Biochemist: What surface does this nanobody cover on its target, the Eikenella protein containing a cyanophage baseplate Pam3 plug gp18 domain?

The target sequence is: MEAVKIPFSDQNDFVVEAELDEMTCFLHLAWNDDEAMWTLSLENAENDVILSGIRLVSDWPLLGRFRHLAVPKGELVAVSLDGQPIGRQSFADGSAELVYLPAQTT

The starting nanobody, numbered sequentially along its chain, is: EVQLVESGGGLVQPGGSLTLSCAASGFPLLDFNAAWYRQAPGKKRELVAFILPPGGILYMDSVKGRFTISRDNAKNSVYLQMNSLRAEDTAVYYCAASSEEDPGMSWGQGTLVTVSS

Here is the predicted structure of the unmutated complex.
Amino acid sequence: MEAVKIPFSDQNDFVVEAELDEMTCFLHLAWNDDEAMWTLSLENAENDVILSGIRLVSDWPLLGRFRHLAVPKGELVAVSLDGQPIGRQSFADGSAELVYLPAQTT
Amino acid sequence: EVQLVESGGGLVQPGGSLTLSCAASGFPLLDFNAAWYRQAPGKKRELVAFILPPGGILYMDSVKGRFTISRDNAKNSVYLQMNSLRAEDTAVYYCAASSEEDPGMSWGQGTLVTVSS
Repeated sequence: MEAVKIPFSDQNDFVVEAELDEMTCFLHLAWNDDEAMWTLSLENAENDVILSGIRLVSDWPLLGRFRHLAVPKGELVAVSLDGQPIGRQSFADGSAELVYLPAQTT
Repeated sequence: EVQLVESGGGLVQPGGSLTLSCAASGFPLLDFNAAWYRQAPGKKRELVAFILPPGGILYMDSVKGRFTISRDNAKNSVYLQMNSLRAEDTAVYYCAASSEEDPGMSWGQGTLVTVSS
């Protein structure tokens, strides 16, 4: 099971297409200046919204509490590579990564 | 009161093995993600591995295949098994835990690992 790195743009709002456990998803990433944190929205391949504006809490499983929705089976986590809080530039400067951990078979 | 206490550090020869332990108190570690970070003298702190509450694990490329992170929920502890140690693994190793409600990390005091012939 190989972790998948989600590419980030140096923009305040952007969309990434990714295949997560054989599911094509569109990830909408947006920086919220007022809360000083990123938010995530998730759409399926038909652009149906599955998750809207969830807080991208660092080092925490982002999909785990939404298993009753049609989310990918694995886990998405914003990883702090240096242990510092994740800010606006953290993904662009390489101190953080957004990572998908595929579902385990056992 | 939340505490993380690392142990198991020491001096070891290249190619040797060491097991680090991180005992948590004041909270059930199974509800938190846990990670090992390390910081060598004069270098930035870097992630080594982390483990999510449901068991998802990530290793950095520099340690993949040599280090194993694990959790023992009954002992409220996280471990780092380090094999095939190299000189560049010399660092202070820190255990860290975080949760959704506390986006900042809780840190231990660190345990020194020195790999030297």

Structural biologist: It covers a patch of strands and neighbouring loops. CDR2 lies against target V77, V79 and L101, CDR1 and CDR3 meet the target loop carrying D59 and W60, and the framework runs along target S80 to G83. All structures and binding outcomes here are computed predictions, not measurements.

Biochemist: What happens with F32->L in CDR1 and L52->I in CDR2?

Structural biologist: Predicted binding stays about the same. Neither residue at binder position 32 holds a contact, and isoleucine rests against target E75 and L101 as the similarly sized leucine does. The starting design remains the current lead.

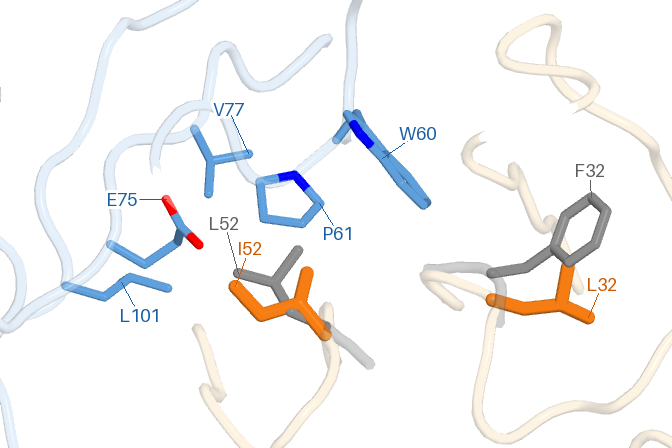
L52->I and F32->L, with old side chains in gray, new ones in orange, and target W60, P61, E75, V77 and L101 in blue. In every panel, a dashed line is a polar contact in that particular model; only those that persist from model to model count as bonds in the text.

Biochemist: And F32->I with P103->V in CDR3?

Structural biologist: The pair is expected to neither help nor hurt. Binder position 32 still has no stable partner, and valine gives up only the proline's faint touch on target V57.

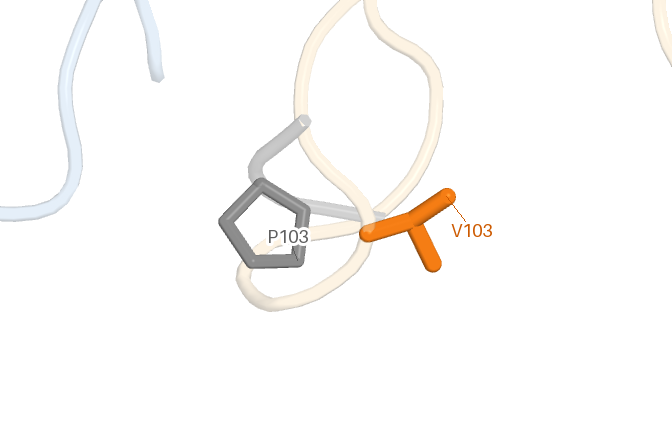
P103->V, with the old binder laid onto the new pose and no target residue close enough to draw.

Biochemist: What about G56->T in CDR2 with S99->L in CDR3?

Structural biologist: This variant is about as likely to bind, by the model. Threonine settles against target L101, but binder L52 loses that contact, and the new leucine only grazes target W60. Gains and losses may cancel.

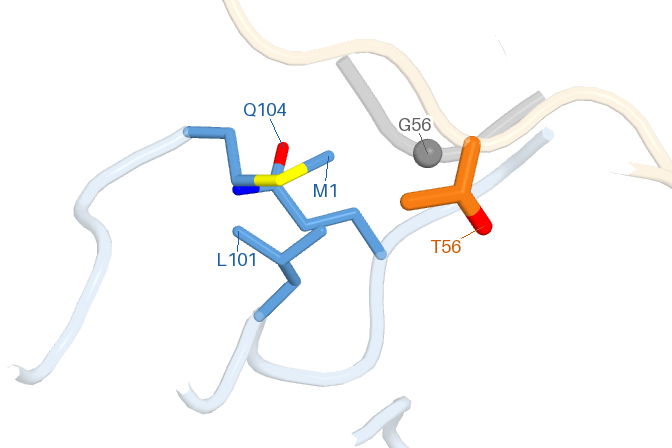
G56->T beside target M1, L101 and Q104.

Biochemist: Does F32->M alone matter?

Structural biologist: The prediction hardly moves. Methionine brushes target W60, while binder L52 leaves target E75 and L101, and binder K64 loses its salt bridge to target E2.

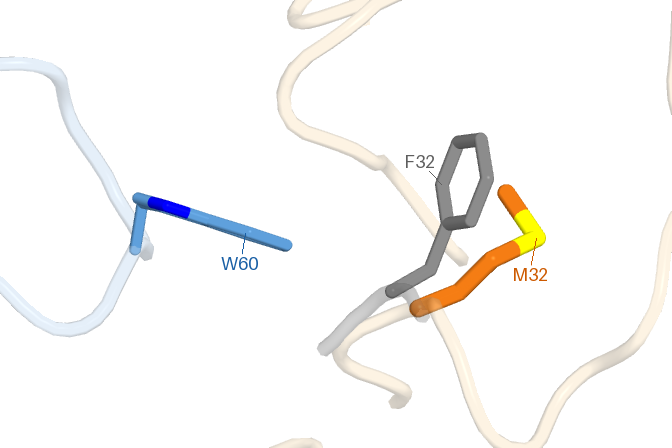
F32->M with target W60.

Biochemist: How does G56->H fare?

Structural biologist: Binding is expected to stay level. Histidine reaches target E75 and L101 with a side chain that glycine lacks, but binder L52 loses those same partners, which looks like an even exchange.

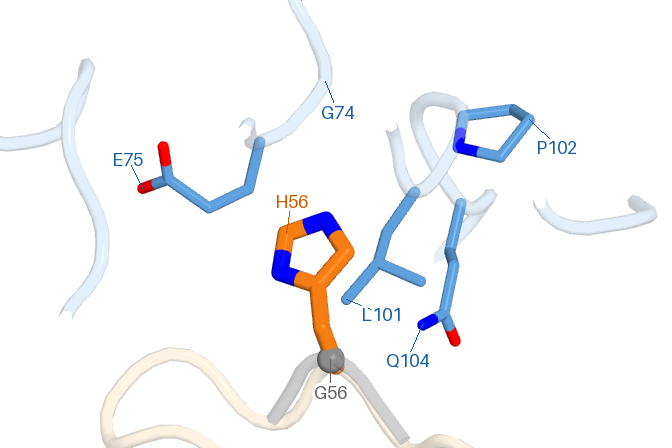
G56->H among target G74, E75, L101, P102 and Q104.

Biochemist: What of F50->D in CDR2 with S98->T in CDR3?

Structural biologist: No real change is predicted. Aspartate gives up the ring's packing on target V77 and V79 and puts a negative charge near target D59. Threonine loses serine's hydrogen bond to that residue's backbone. Both look costly, so the contacts don't explain this result.

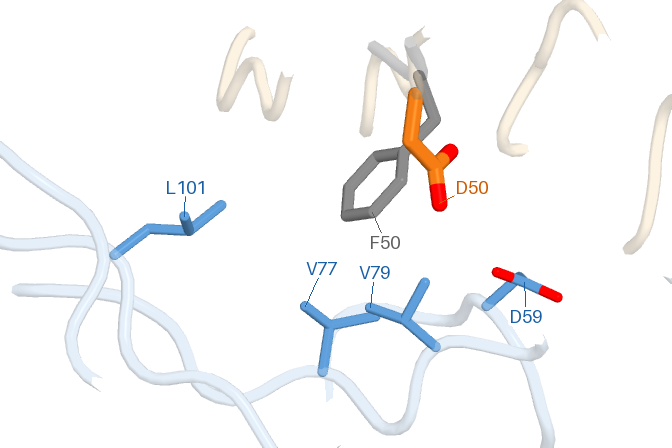
F50->D with target D59, V77, V79 and L101.

Biochemist: And D31->E in CDR1 with L52->H?

Structural biologist: That variant is far less likely to bind, by the model. In the current lead, D31 skims target W60 and L52 meets target E75 and L101, but the variant cannot be placed reliably enough to compare contacts. Polar histidine may suit this partly hydrophobic patch poorly, though either replacement could be responsible.

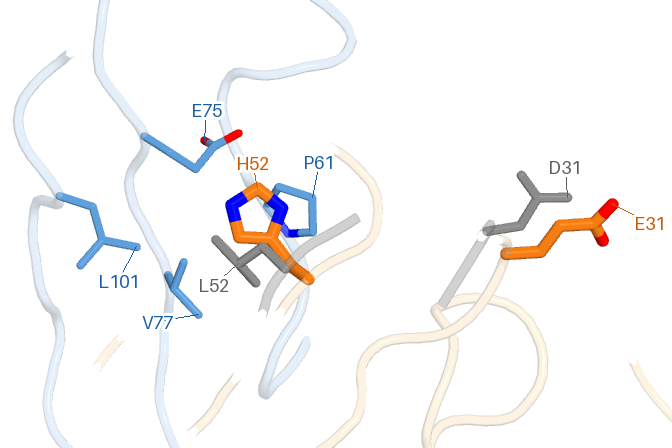
L52->H and D31->E with target P61, E75, V77 and L101.

Biochemist: What do F32->Y and S98->G do together?

Structural biologist: They leave predicted binding essentially unchanged. Tyrosine finds no lasting contact, and glycine drops the hydrogen bond to target D59's backbone, again suggesting that this bond is dispensable.

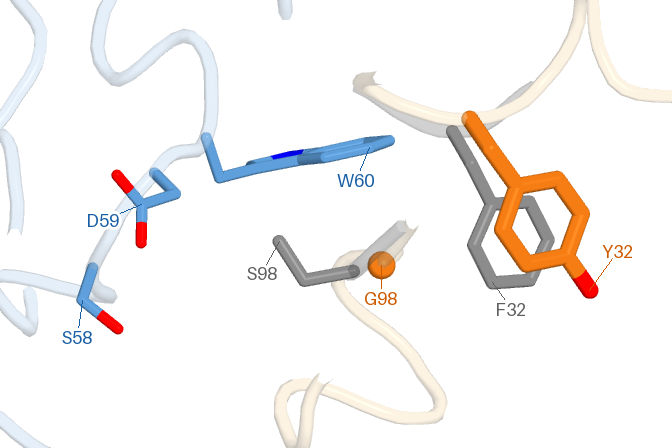
S98->G and F32->Y with target S58, D59 and W60.

Biochemist: How about F50->V with M105->K in CDR3?

Structural biologist: By the model, binding is about equally likely. Where methionine packs against target D59, lysine forms a salt bridge and also reaches target G83. The small valine, however, loses target V77 and V79, perhaps offsetting that gain.

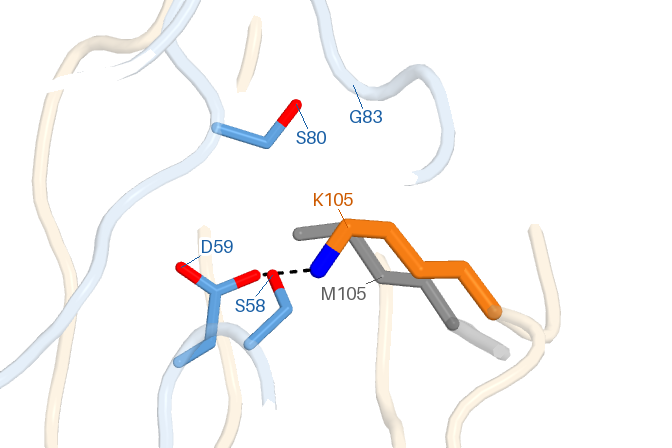
M105->K with target S58, D59, S80 and G83.

Biochemist: And D31->V by itself?

Structural biologist: It is expected to make little difference. Only a glancing contact with target W60 disappears, so the acidic side chain seems unnecessary. The current lead is still the starting design.

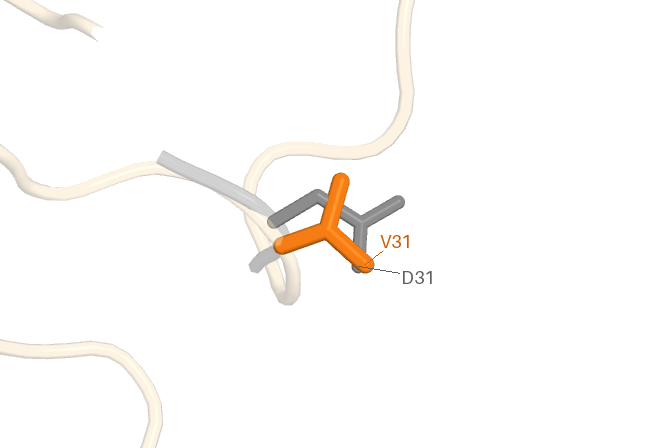
D31->V, with no target residue near enough to draw.

Biochemist: What comes of P28->R in CDR1 with F50->Y?

Structural biologist: The pair is predicted to improve binding, and both replacements enter the current lead. Binder position 28 has no stable contact before or after. Tyrosine keeps an aromatic ring on target V79 but loses target V77, and binder L52 and S98 also shed contacts. These changes don't explain the gain, and neither replacement can be credited alone.

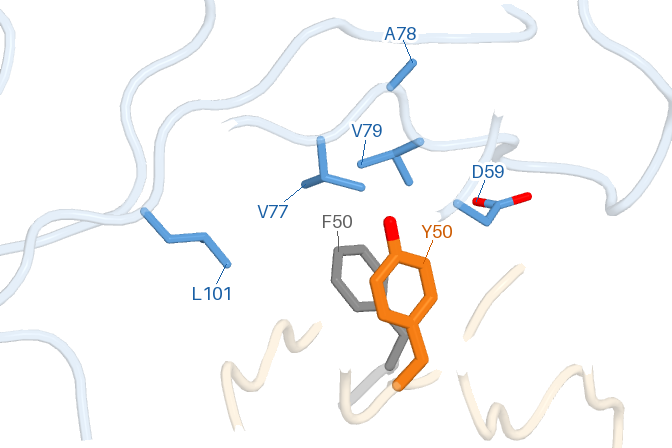
F50->Y with target D59, V77, A78, V79 and L101.

Biochemist: On that background, what does S98->P do?

Structural biologist: It is expected to hurt badly. Like serine in the current lead, proline only brushes target D59, but binder P53 and S99 both come away from target W60. Proline's constrained backbone may reshape CDR3 and disturb the fit around that tryptophan.

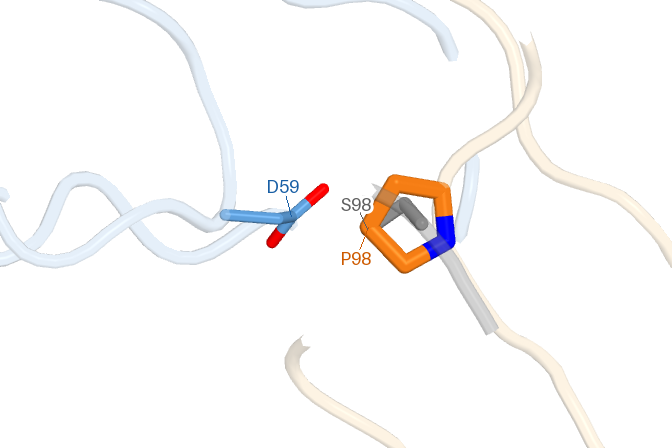
S98->P beside target D59.

Biochemist: And L52->F with P53->V, both in CDR2?

Structural biologist: They are predicted to impair binding severely. Phenylalanine extends leucine's contact with target V77 to V79 and L101, but valine loses the proline's packing on target W60 and P61. That packing between rings may matter more than extra strand coverage, although the effects aren't separated.

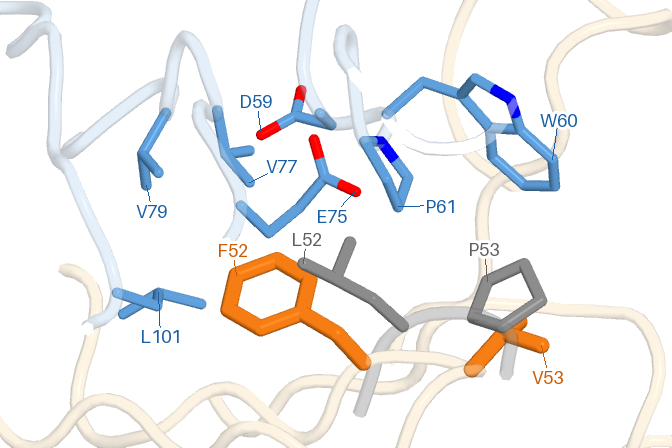
L52->F and P53->V with target residues including W60, P61, V77, V79 and L101.

Biochemist: What if those positions take L52->V and P53->W?

Structural biologist: The variant is less likely to bind, by the model. Valine meets target E75, V77 and L101, while tryptophan leaves target W60 and P61 and merely grazes E75. Losing binder P53 is again a plausible cause, and the current lead stands.

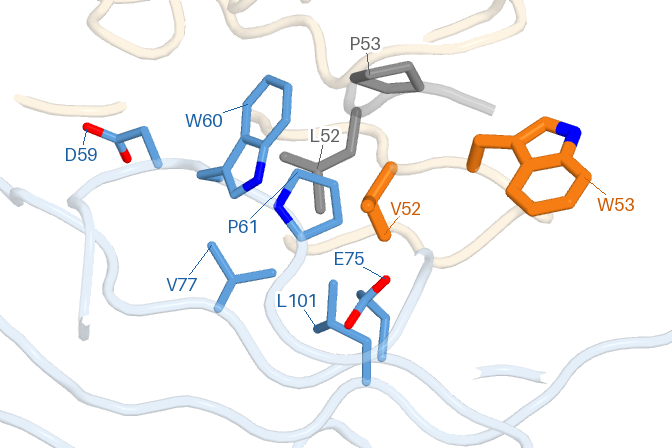
L52->V and P53->W with target residues including W60, P61, E75, V77 and L101.

Biochemist: How does S98->K compare with the current lead?

Structural biologist: It is expected to help, and it is carried forward. Where serine only skims the target loop, the longer lysine hydrogen-bonds to the backbone of target S58. Binder Y50 also gains packing and a hydrogen bond with target D59, although binder S99 leaves target W60. Lysine's reach, and its positive charge near that aspartate, probably suit this site.

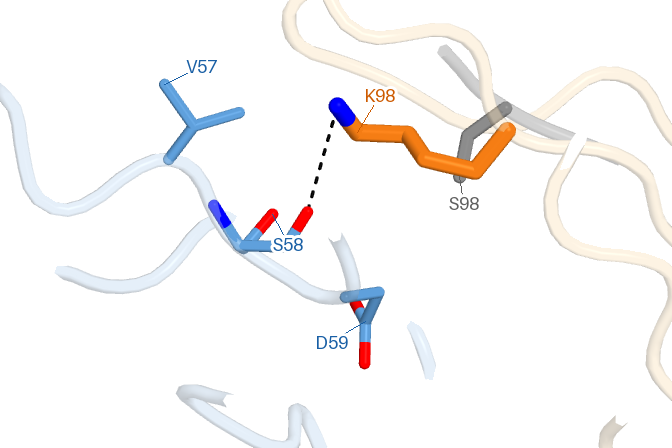
S98->K with target V57, S58 and D59.

Biochemist: What about N33->T in CDR1 with G104->E in CDR3?

Structural biologist: By the model, this variant is more likely to bind, and it becomes the current lead. Threonine keeps asparagine's hydrogen bond to target D59's backbone, glutamate adds a light touch on target P85, and binder K98 now packs against target D59. The loop may fit more snugly, but which replacement matters is unresolved.

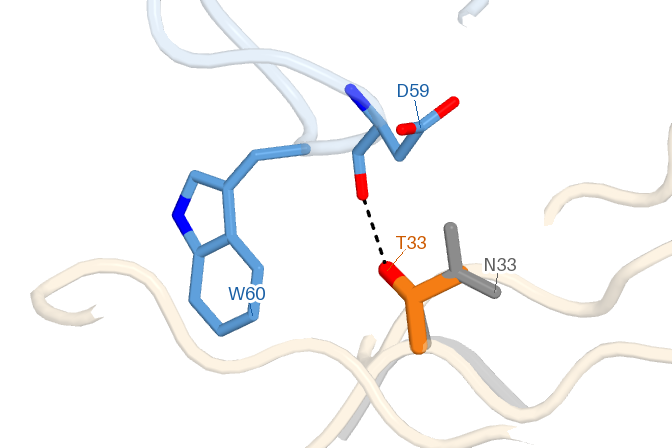
N33->T with target D59 and W60.

Biochemist: And F32->Y with E100->D in CDR3?

Structural biologist: Predicted binding is much the same, so neither is kept. Either ring at binder position 32 just grazes target W60. The shorter aspartate still rests on that tryptophan but loses glutamate's salt bridge to target R65, apparently at little cost.

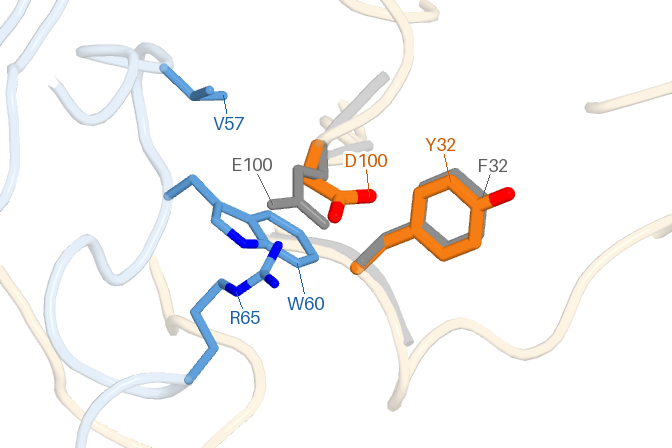
E100->D and F32->Y with target V57, W60 and R65.

Biochemist: Which design is best overall?

Structural biologist: The one carrying P28->R, N33->T, F50->Y, S98->K and G104->E. By the model, it is far more likely to bind than the start, and its interface is predicted with confidence.

Its sequence is: EVQLVESGGGLVQPGGSLTLSCAASGFRLLDFTAAWYRQAPGKKRELVAYILPPGGILYMDSVKGRFTISRDNAKNSVYLQMNSLRAEDTAVYYCAAKSEEDPEMSWGQGTLVTVSS

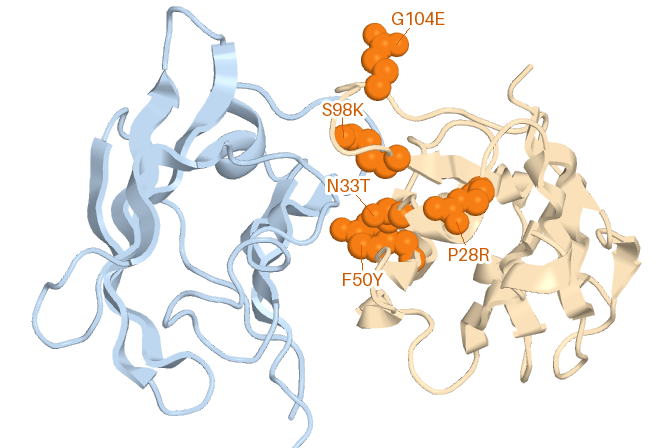
The whole final complex, with the target pale blue, the binder pale orange, and side chains that differ from the start as orange spheres.

Biochemist: So what does this target want from a binder?

Structural biologist: The predictions favor hydrogen-bond donors around target S58 and D59: binder T33, Y50 and especially the long, positive K98, the only replacement shown to help on its own. They also favor nonpolar packing, with binder L52, P53 and P54 around the target's W60 and P61, and binder Y50, L52 and L58 over the strand carrying V77 and V79. Binder E100 and M105 add contacts with target W60 and D59, respectively. Framework Y37, L47, M60 and W107 hold target S80 to G83, though no variant tests them.

Binder position 32 tolerates varied hydrophobic side chains, and the salt bridges to target E2 and R65 look optional. The predictions argue against proline at binder position 98 and, less certainly because those replacements come in pairs, against histidine or phenylalanine at 52 and giving up P53.